# A minibinder sheet against a helical face of OHCU decarboxylase

The chemical problem at this site is to cover a helical surface where small residues and exposed isoleucines lie among long, polar side chains. The target is 2-oxo-4-hydroxy-4-carboxy-5-ureidoimidazoline (OHCU) decarboxylase from Nocardiaceae, and the binder is a 70-residue protein that meets it with a β-sheet. All structures and binding effects described here come from computation, and none has been measured.

Target sequence: MESMFRNTESLISGVCSRLNAASERDGRTALRLALDVPRWVDDMLGLRPFANDEAALRAIFTAADPLTLAEIDGALDKHPRIGDRPSGDDAHSEQARGEQSGVDLTQDEVAHRLRAGNIAYEQRFGRVFLIRAAGRDASEILAALDERIGNDAESELRVVERELREIAALRLDRVLSNA

Starting binder: NEQIVIQYFNKDGNLIIIVVILFDDDDNSYYVYVFVFDKDGKYVKFGEMKIDADDPDLEKKYEEFIKKYQ

This is the structural model for those sequences.
């Protein structure tokens, strides 16, 4: 938990001032792009002004807590699948492969194992395998998949929620930086 | 690249085995992955095998492999 928050925190430096300064319209647009859950978006806007980046980060993880199953499923419909070829697979898998040039497994073997794991996860849980890929290499993603495929349904739903919020933090930083 | 997914259920209707078979045109091979769960949904075993599509014992080797998990 601590290393995960530390990594996310470093990636979103300055988000507090940019989110506070945004108009309600622009803030709502940015928040929807980060996590398109109306209750979470409303809560985040209602918590402005944030005192600092740490407070803004904390709010990303505590607003609308916990997300409902319907909210999580709705948010997942907006996310590209890890392992799908067009968008999510190309961007995410290519980065992971480049970061693992010294790994014993061939790139084809890693790709096959990731694809098979994604398929098996979907068979078990009825939803795509979602993970914050930024800051993780392919062996870390495979290790996470192997652990999570063994979770009970309720525990796994809470992990999916945590991953969604981590991704939201990164997206919010990018969207507000481009404004 | 083509894929086949096979599910096995126990008598109580619990999903206990998932087999994923991937074919890769580049090396002309099947990649077989097995994920095994107990009746409570705990992930208890993993298997993997690569077989040349031209292997004359392909079906036999696959059947022998899968039997380890049934």
């Amino acid at each position: 938990m601590e290393s995960m928050f530390r990594n996310t925190e470093s990636l979103i430096s300055g988000v507090c001032s940019r989110l506070n300064a945004a108009s309600e319209r622009d803030g709502r647009t940015a928040l929807r792009l980060a996590l398109d859950v109306p209750r979470w978006v409303d809560d985040m806007l209602g918590l402005r002004p944030f005192a600092n980046d740490e407070a803004a980060l904390r709010a990303i993880f505590t607003a609308a807590d916990p997300l409902t199953l319907a909210e999580i499923d709705g948010a997942l419909d907006k996310h590209p699948r890890i392992g799908d070829r067009p968008s999510g697979d190309d961007a995410h898998s290519e980065q992971a492969r480049g970061e693992q040039s010294g790994v014993d497994l061939t790139q084809d073997e890693v790709a096959h194992r990731l694809r098979a794991g994604n398929i098996a996860y979907e068979q078990r849980f009825g939803r795509v395998f979602l993970i914050r890929a930024a800051g993780r290499d392919a062996s870390e993603i495979l290790a996470a998949l192997d652990e999570r495929i063994g979770n009970d349904a309720e525990s796994e739903l809470r992990v999916v929620e945590r991953e969604l919020r981590e991704i939201a933090a990164l997206r919010l930083d990018r969207v507000l930086s481009n404004a | 690249n083509e894929q086949i997914v096979i599910q096995y259920f126990n008598k109580d209707g619990n999903l206990i085995i998932i087999v994923v078979i991937l074919f890769d045109d580049d090396d002309n091979s099947y990649y077989v992955y097995v994920f095994v769960f107990d009746k409570d949904g705990k992930y208890v075993k993993f298997g993997e095998m690569k077989i040349d599509a031209d292997d004359p014992d392909l079906e036999k080797k696959y059947e022998e492999f899968i039997k380890k998990y049934q």

Below, residues numbered above 100 belong to the target, and all others to the binder. Each design is made from, and compared with, the best design so far.

## The rim of the sheet

The first design combines Leu15Asn, at a loop residue grazing Gln123, with Leu22Gly, at a strand 2 residue resting on His112 and Arg115. The variant is predicted to bind far worse and has no reliable pose. Glycine removes the packing side chain and favors strands poorly, which may explain the loss.

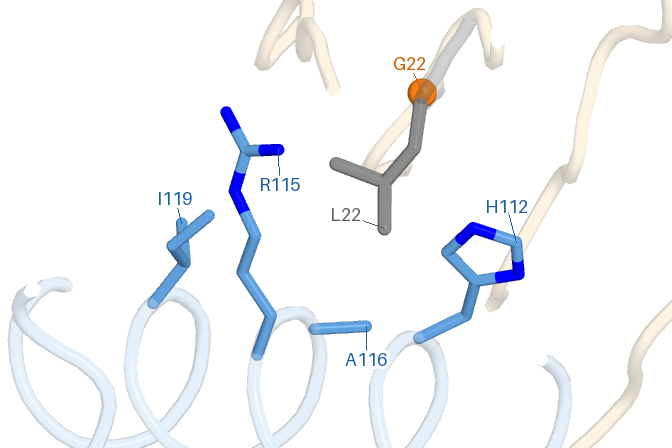
Leu22Gly overlaid on the earlier pose near His112, Arg115, Ala116 and Ile119, with the old side chain gray, the new orange and target residues blue. Dashes in these pictures mark polar contacts in a single prediction; some don't hold up in repeat predictions, and the text doesn't count them.

Gln7Leu, Gly41Leu and Tyr43Leu come next. Gln7 in strand 1 hydrogen-bonds to Gln123; in a loop, the Gly41 backbone bonds to Arg124 and Tyr43 lies against Asp146 and Ile149. These edits greatly weaken predicted binding, leaving the pose uncertain. Leucine may distort the loop at 41 or cover less surface at 43.

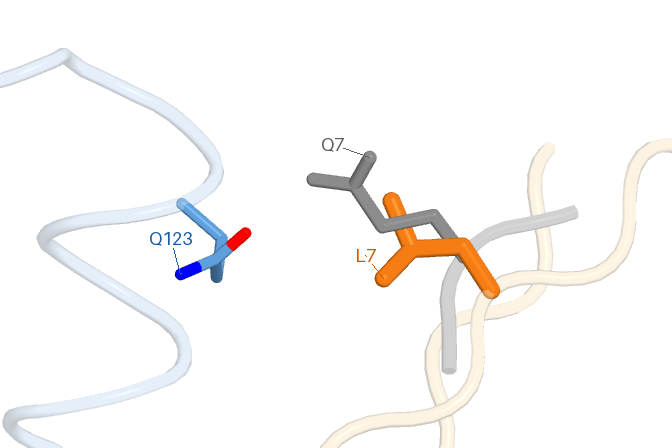
Gln7Leu overlaid on the earlier pose beside Gln123.

Val5Ala shortens a strand 1 contact with Ile119 and Gln123, while Tyr31Gln replaces a strand 3 ring against His112. For predicted binding, the pair is harmful. Ala5 reaches only Gln123, Gln31 just brushes His112, and Asp24 loses its hydrogen bond to that histidine. Gln3, Val20 and Leu22 gain contacts with Ile119, Ala120 and Ala116, respectively, but these apparently do not make up for the thinner packing.

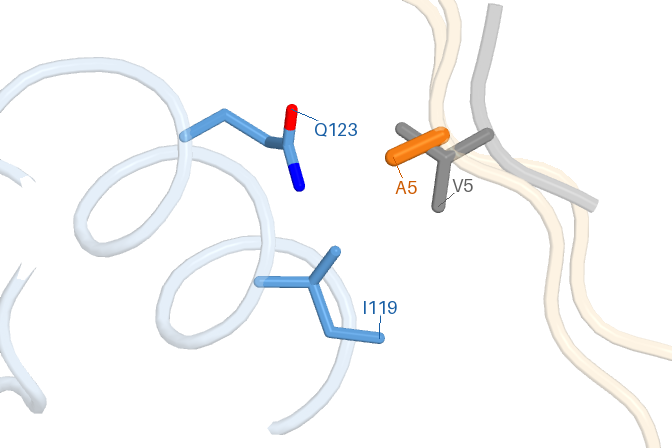
Val5Ala beside Ile119 and Gln123.

Asn1Phe and Gln7Val accompany Tyr33Phe. Asn1 skims Arg115, Gln7 bonds to Gln123, and Tyr33 in strand 3 spans His112, Arg113 and Ala116. The variant is expected to bind much worse, and its placement is unresolved. The tyrosine hydroxyl may suit its polar surroundings, but its removal is not tested alone.

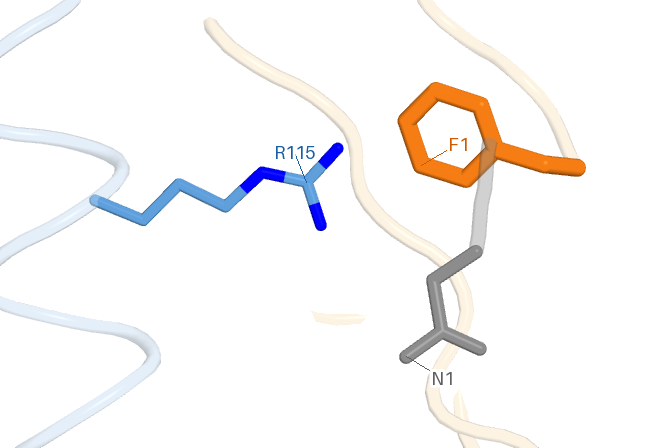
Asn1Phe overlaid on the earlier pose near Arg115.

Gln3Val removes a strand 1 hydrogen bond to Arg115, and Tyr43Glu replaces the ring on Asp146 and Ile149. Together they sharply weaken modelled binding, with no dependable pose. A carboxylate could be repelled by Asp146 and would cover Ile149 poorly.

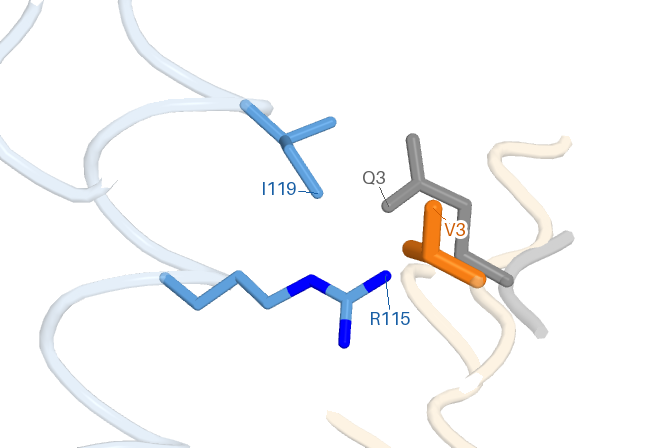
Gln3Val overlaid on the earlier pose near Arg115 and Ile119.

## The central strands

Gln7Thr shortens the partner of Gln123, and Val20His alters a strand 2 residue seated on Ala116 and Ile119. For predicted binding, the combination is very harmful, and no convincing complex forms. A larger, polar imidazole plausibly fits badly in this close, nonpolar contact.

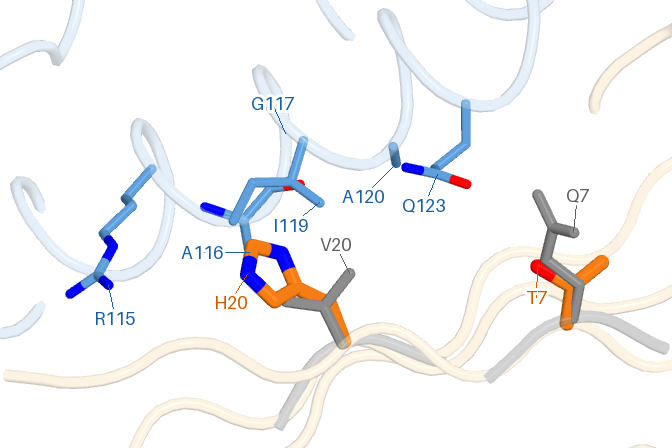
Val20His and Gln7Thr overlaid on the earlier pose near Ala116, Ile119, Ala120 and Gln123.

Leu22Val, Tyr33Gln and Phe37Ile alter the contacts with His112 and Arg115, with His112, Arg113 and Ala116, and with Arg124 and Ile149, respectively. This variant is predicted to bind far worse, without a settled orientation. Losing two rings and shortening the leucine probably leaves too little packing surface.

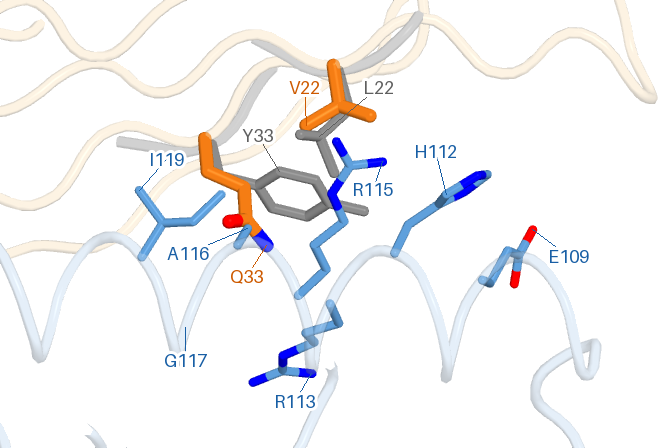
Tyr33Gln and Leu22Val overlaid on the earlier pose near His112, Arg113, Arg115 and Ala116.

Phe35Trp enlarges the strand 3 ring over Ala116, Gly117, Ala120 and Ile149. It comes with Lys50Arg in strand 4 and Tyr62Phe in the helix, where neither original residue steadily touches the target. The edits strengthen predicted binding, and all three are carried forward. Trp35 keeps the same partners, while Arg50 and Phe62 stay off the interface. Gln3 gains Ile119, Leu22 gains Ala116, and Tyr43 leaves Asp146. The indole may better fill the space above the small target residues, although the other edits could contribute through the fold.

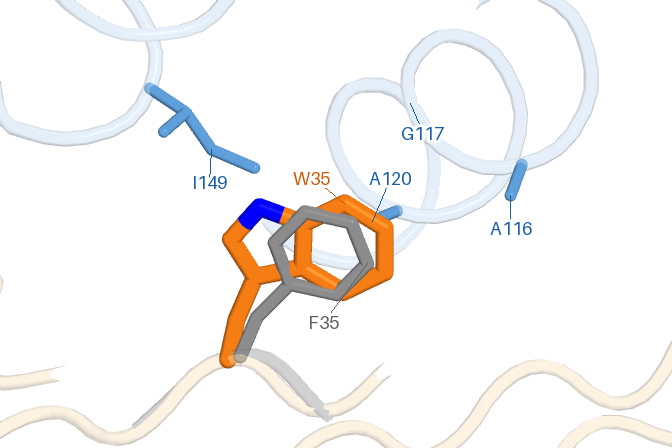
Phe35Trp against Ala116, Gly117, Ala120 and Ile149.

Tyr31His changes the ring on His112, and Phe37Ala truncates the strand 3 ring on Arg124 and Ile149. For expected binding, the pair is strongly detrimental, and the pose becomes uncertain. A methyl group presumably cannot cover the isoleucine and the arginine's aliphatic stem as phenylalanine does.

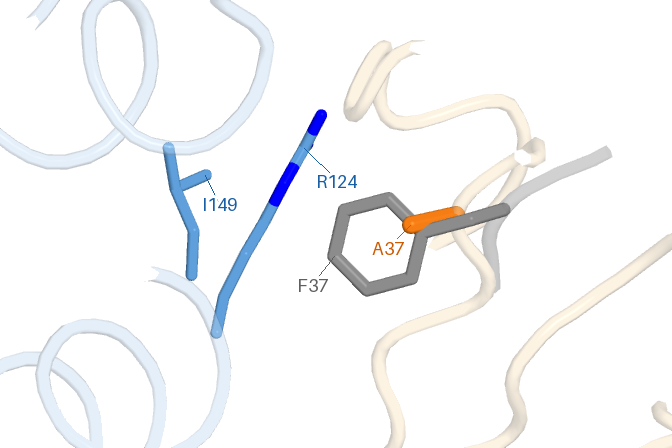
Phe37Ala overlaid on the earlier pose near Arg124 and Ile149.

## The loop and the neighboring sheet

Gly41Ala adds a methyl group where the backbone bonds to Arg124, and Tyr43Trp enlarges a ring now lying on Ile149 and Gly150. The variant is computed to bind much worse and lacks a trustworthy pose. The loop may need a conformation that favors glycine, or the indole may be too bulky.

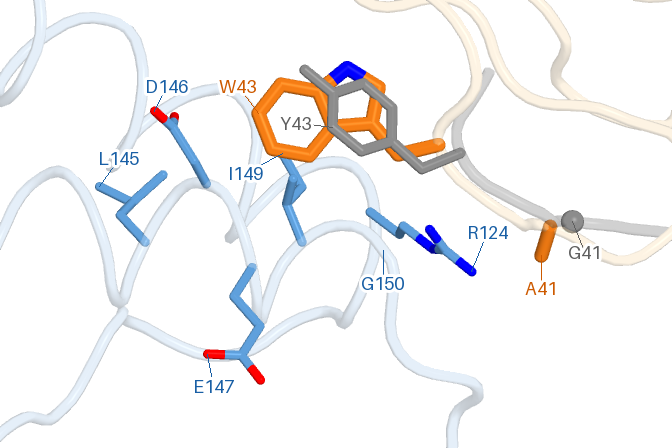
Tyr43Trp and Gly41Ala overlaid on the earlier pose near Arg124, Asp146, Ile149 and Gly150.

Gln7Leu, at the Gln123 contact, is joined by Val20Ala over Ala116 and Ile119 and by Tyr33Glu over His112, Arg113 and Ala116. The set greatly weakens predicted binding, with no clear docking arrangement. Glutamate might pair with Arg113, but any such gain seems outweighed by lost nonpolar packing.

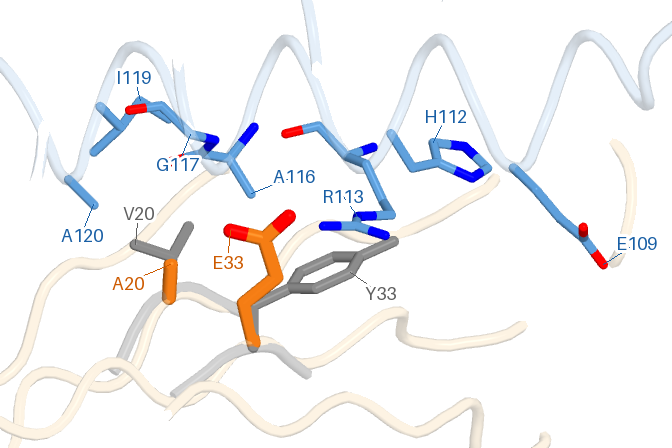
Tyr33Glu and Val20Ala overlaid on the earlier pose near His112, Arg113, Ala116 and Ile119.

Leu22Ala trims the contact with His112, Arg115 and Ala116, while Trp35Tyr changes the ring over Ala116, Gly117, Ala120 and Ile149. For modelled binding, these edits are very damaging, and no pose is well supported. Both reduce hydrophobic surface, and tyrosine may also bury a hydroxyl without a partner.

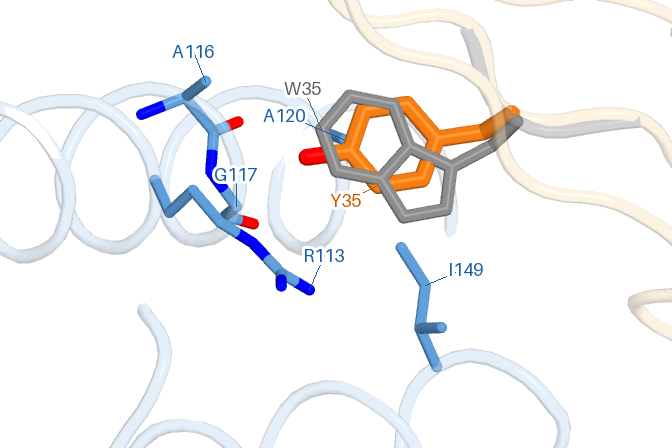
Trp35Tyr overlaid on the earlier pose near Ala116, Gly117, Ala120 and Ile149.

Ile18Tyr, Val20Ile and Leu22Pro all fall in strand 2, whose side chains run from Ala120 and Gln123, across Ala116 and Ile119, to His112 and Arg115. The variant is predicted to bind far worse and cannot be placed reliably. Proline lacks the backbone NH used in strand pairing and may disrupt the sheet, obscuring the effect of the two larger side chains.

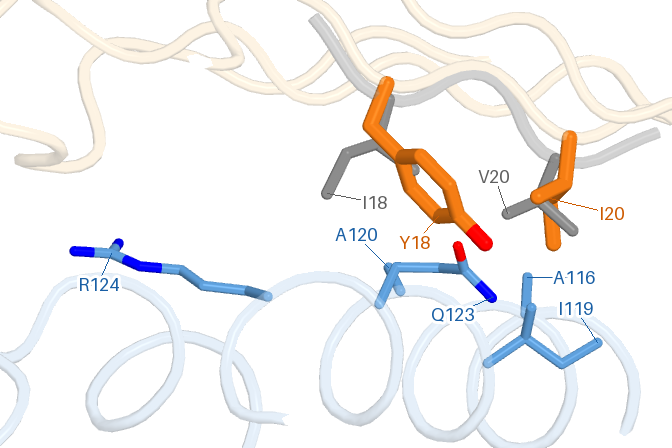
Ile18Tyr and Val20Ile overlaid on the earlier pose near Ala116, Ile119, Ala120 and Gln123.

Glu2Lys reverses a charge that grazes Arg115, Ile18Leu reshapes the contact with Ala120 and Gln123, and Phe37Asp replaces the ring on Arg124 and Ile149. They markedly weaken expected binding, leaving no credible pose. Although aspartate complements arginine in charge, it probably cannot replace the ring's packing.

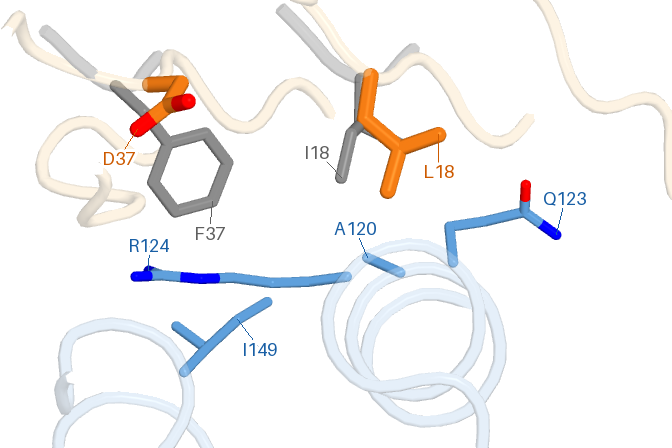
Ile18Leu and Phe37Asp overlaid on the earlier pose near Ala120, Gln123, Arg124 and Ile149.

## Strand 1 and the opposite edge

Glu2Lys is now paired with Gln7Thr, changing the residues that skim Arg115 and hydrogen-bond to Gln123. For predicted binding, the pair is beneficial, and both edits are kept. Lys2 makes no steady contact, Thr7 only brushes Gln123, and Val5 regains packing on Ile119. These contacts do not clearly explain the gain, though threonine's preference for strands may help. The Gln7 hydrogen bond appears dispensable, which points toward Val20His and the edits at 18 and 37 in the earlier designs containing Gln7Thr or Glu2Lys.

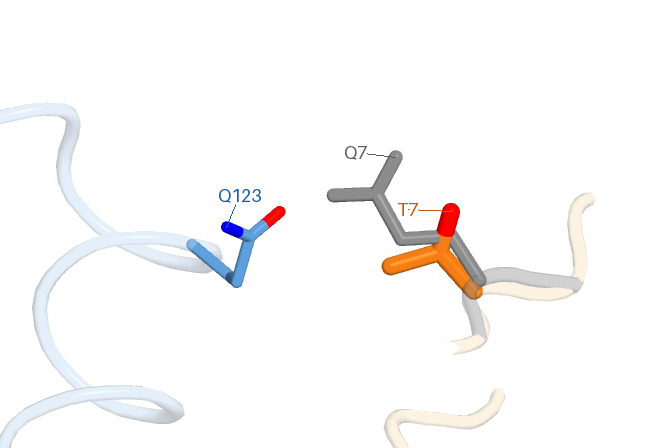
Gln7Thr beside Gln123.

Val5Ile enlarges the contact with Ile119 and Gln123, and Tyr43Trp enlarges the one with Ile149 and Gly150. The variant is expected to bind much worse, with its position undetermined. Both designs containing Trp43 fare badly, suggesting a poor fit for the indole, though neither isolates it.

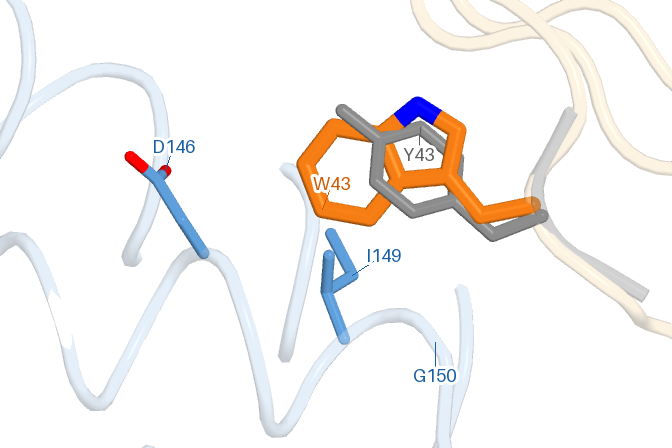
Tyr43Trp overlaid on the earlier pose near Asp146, Ile149 and Gly150.

Phe46Lys replaces a strand 4 ring against Arg113. It comes with Asn14Asp in a loop and Tyr69Phe in the helix, both at positions without steady target contact. The edits severely weaken predicted binding, and no secure pose emerges. Lysine plausibly exchanges packing on the arginine for charge repulsion.

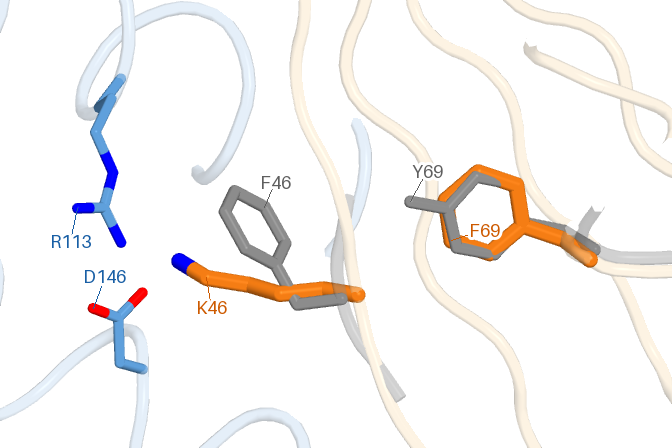
Phe46Lys and Tyr69Phe overlaid on the earlier pose near Arg113 and Asp146.

## The whole interface

The best design carries Glu2Lys, Gln7Thr, Phe35Trp, Lys50Arg and Tyr62Phe. It is predicted to bind far better than the start, with a confidently modelled interface.

Final binder: NKQIVITYFNKDGNLIIIVVILFDDDDNSYYVYVWVFDKDGKYVKFGEMRIDADDPDLEKKFEEFIKKYQ

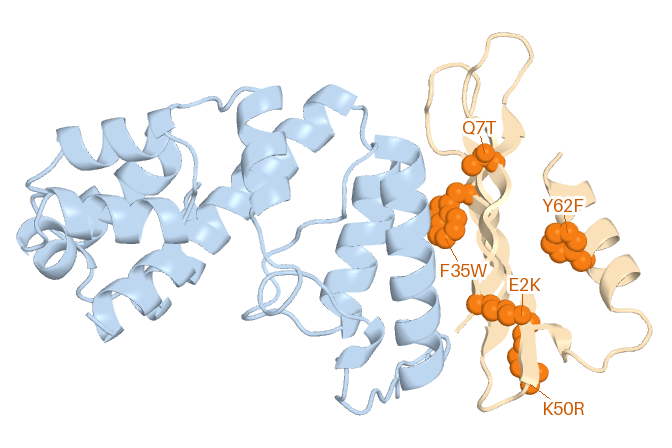
The final complex, with the target pale blue, the binder pale orange and side chains that differ from the start as orange spheres.

## What the target wants

The predictions favor a continuous nonpolar sheet face, although every design combines edits and so preferences at single positions remain inferences. At its center, a large aromatic at 35, tryptophan in the best design, covers Ala116, Gly117, Ala120 and Ile149. Aliphatic Val5, Ile18, Val20 and Leu22 follow the helix from Gln123 to His112, with Gln3 also resting on Ile119. Aromatic rings line the margins: Tyr31 on His112, Tyr33 and Phe46 on Arg113, Phe37 on Arg124 and Ile149, and Tyr43 on Ile149 and Gly150. Asp24 and the Gly41 backbone supply hydrogen bonds to His112 and Arg124, whereas position 7 can do without one.

The predictions disfavor shrinking these packing residues or trading rings for charges, even complementary ones. They also argue against glycine or proline in strand 2, a bulky polar residue at 20, and added bulk at 41 or 43.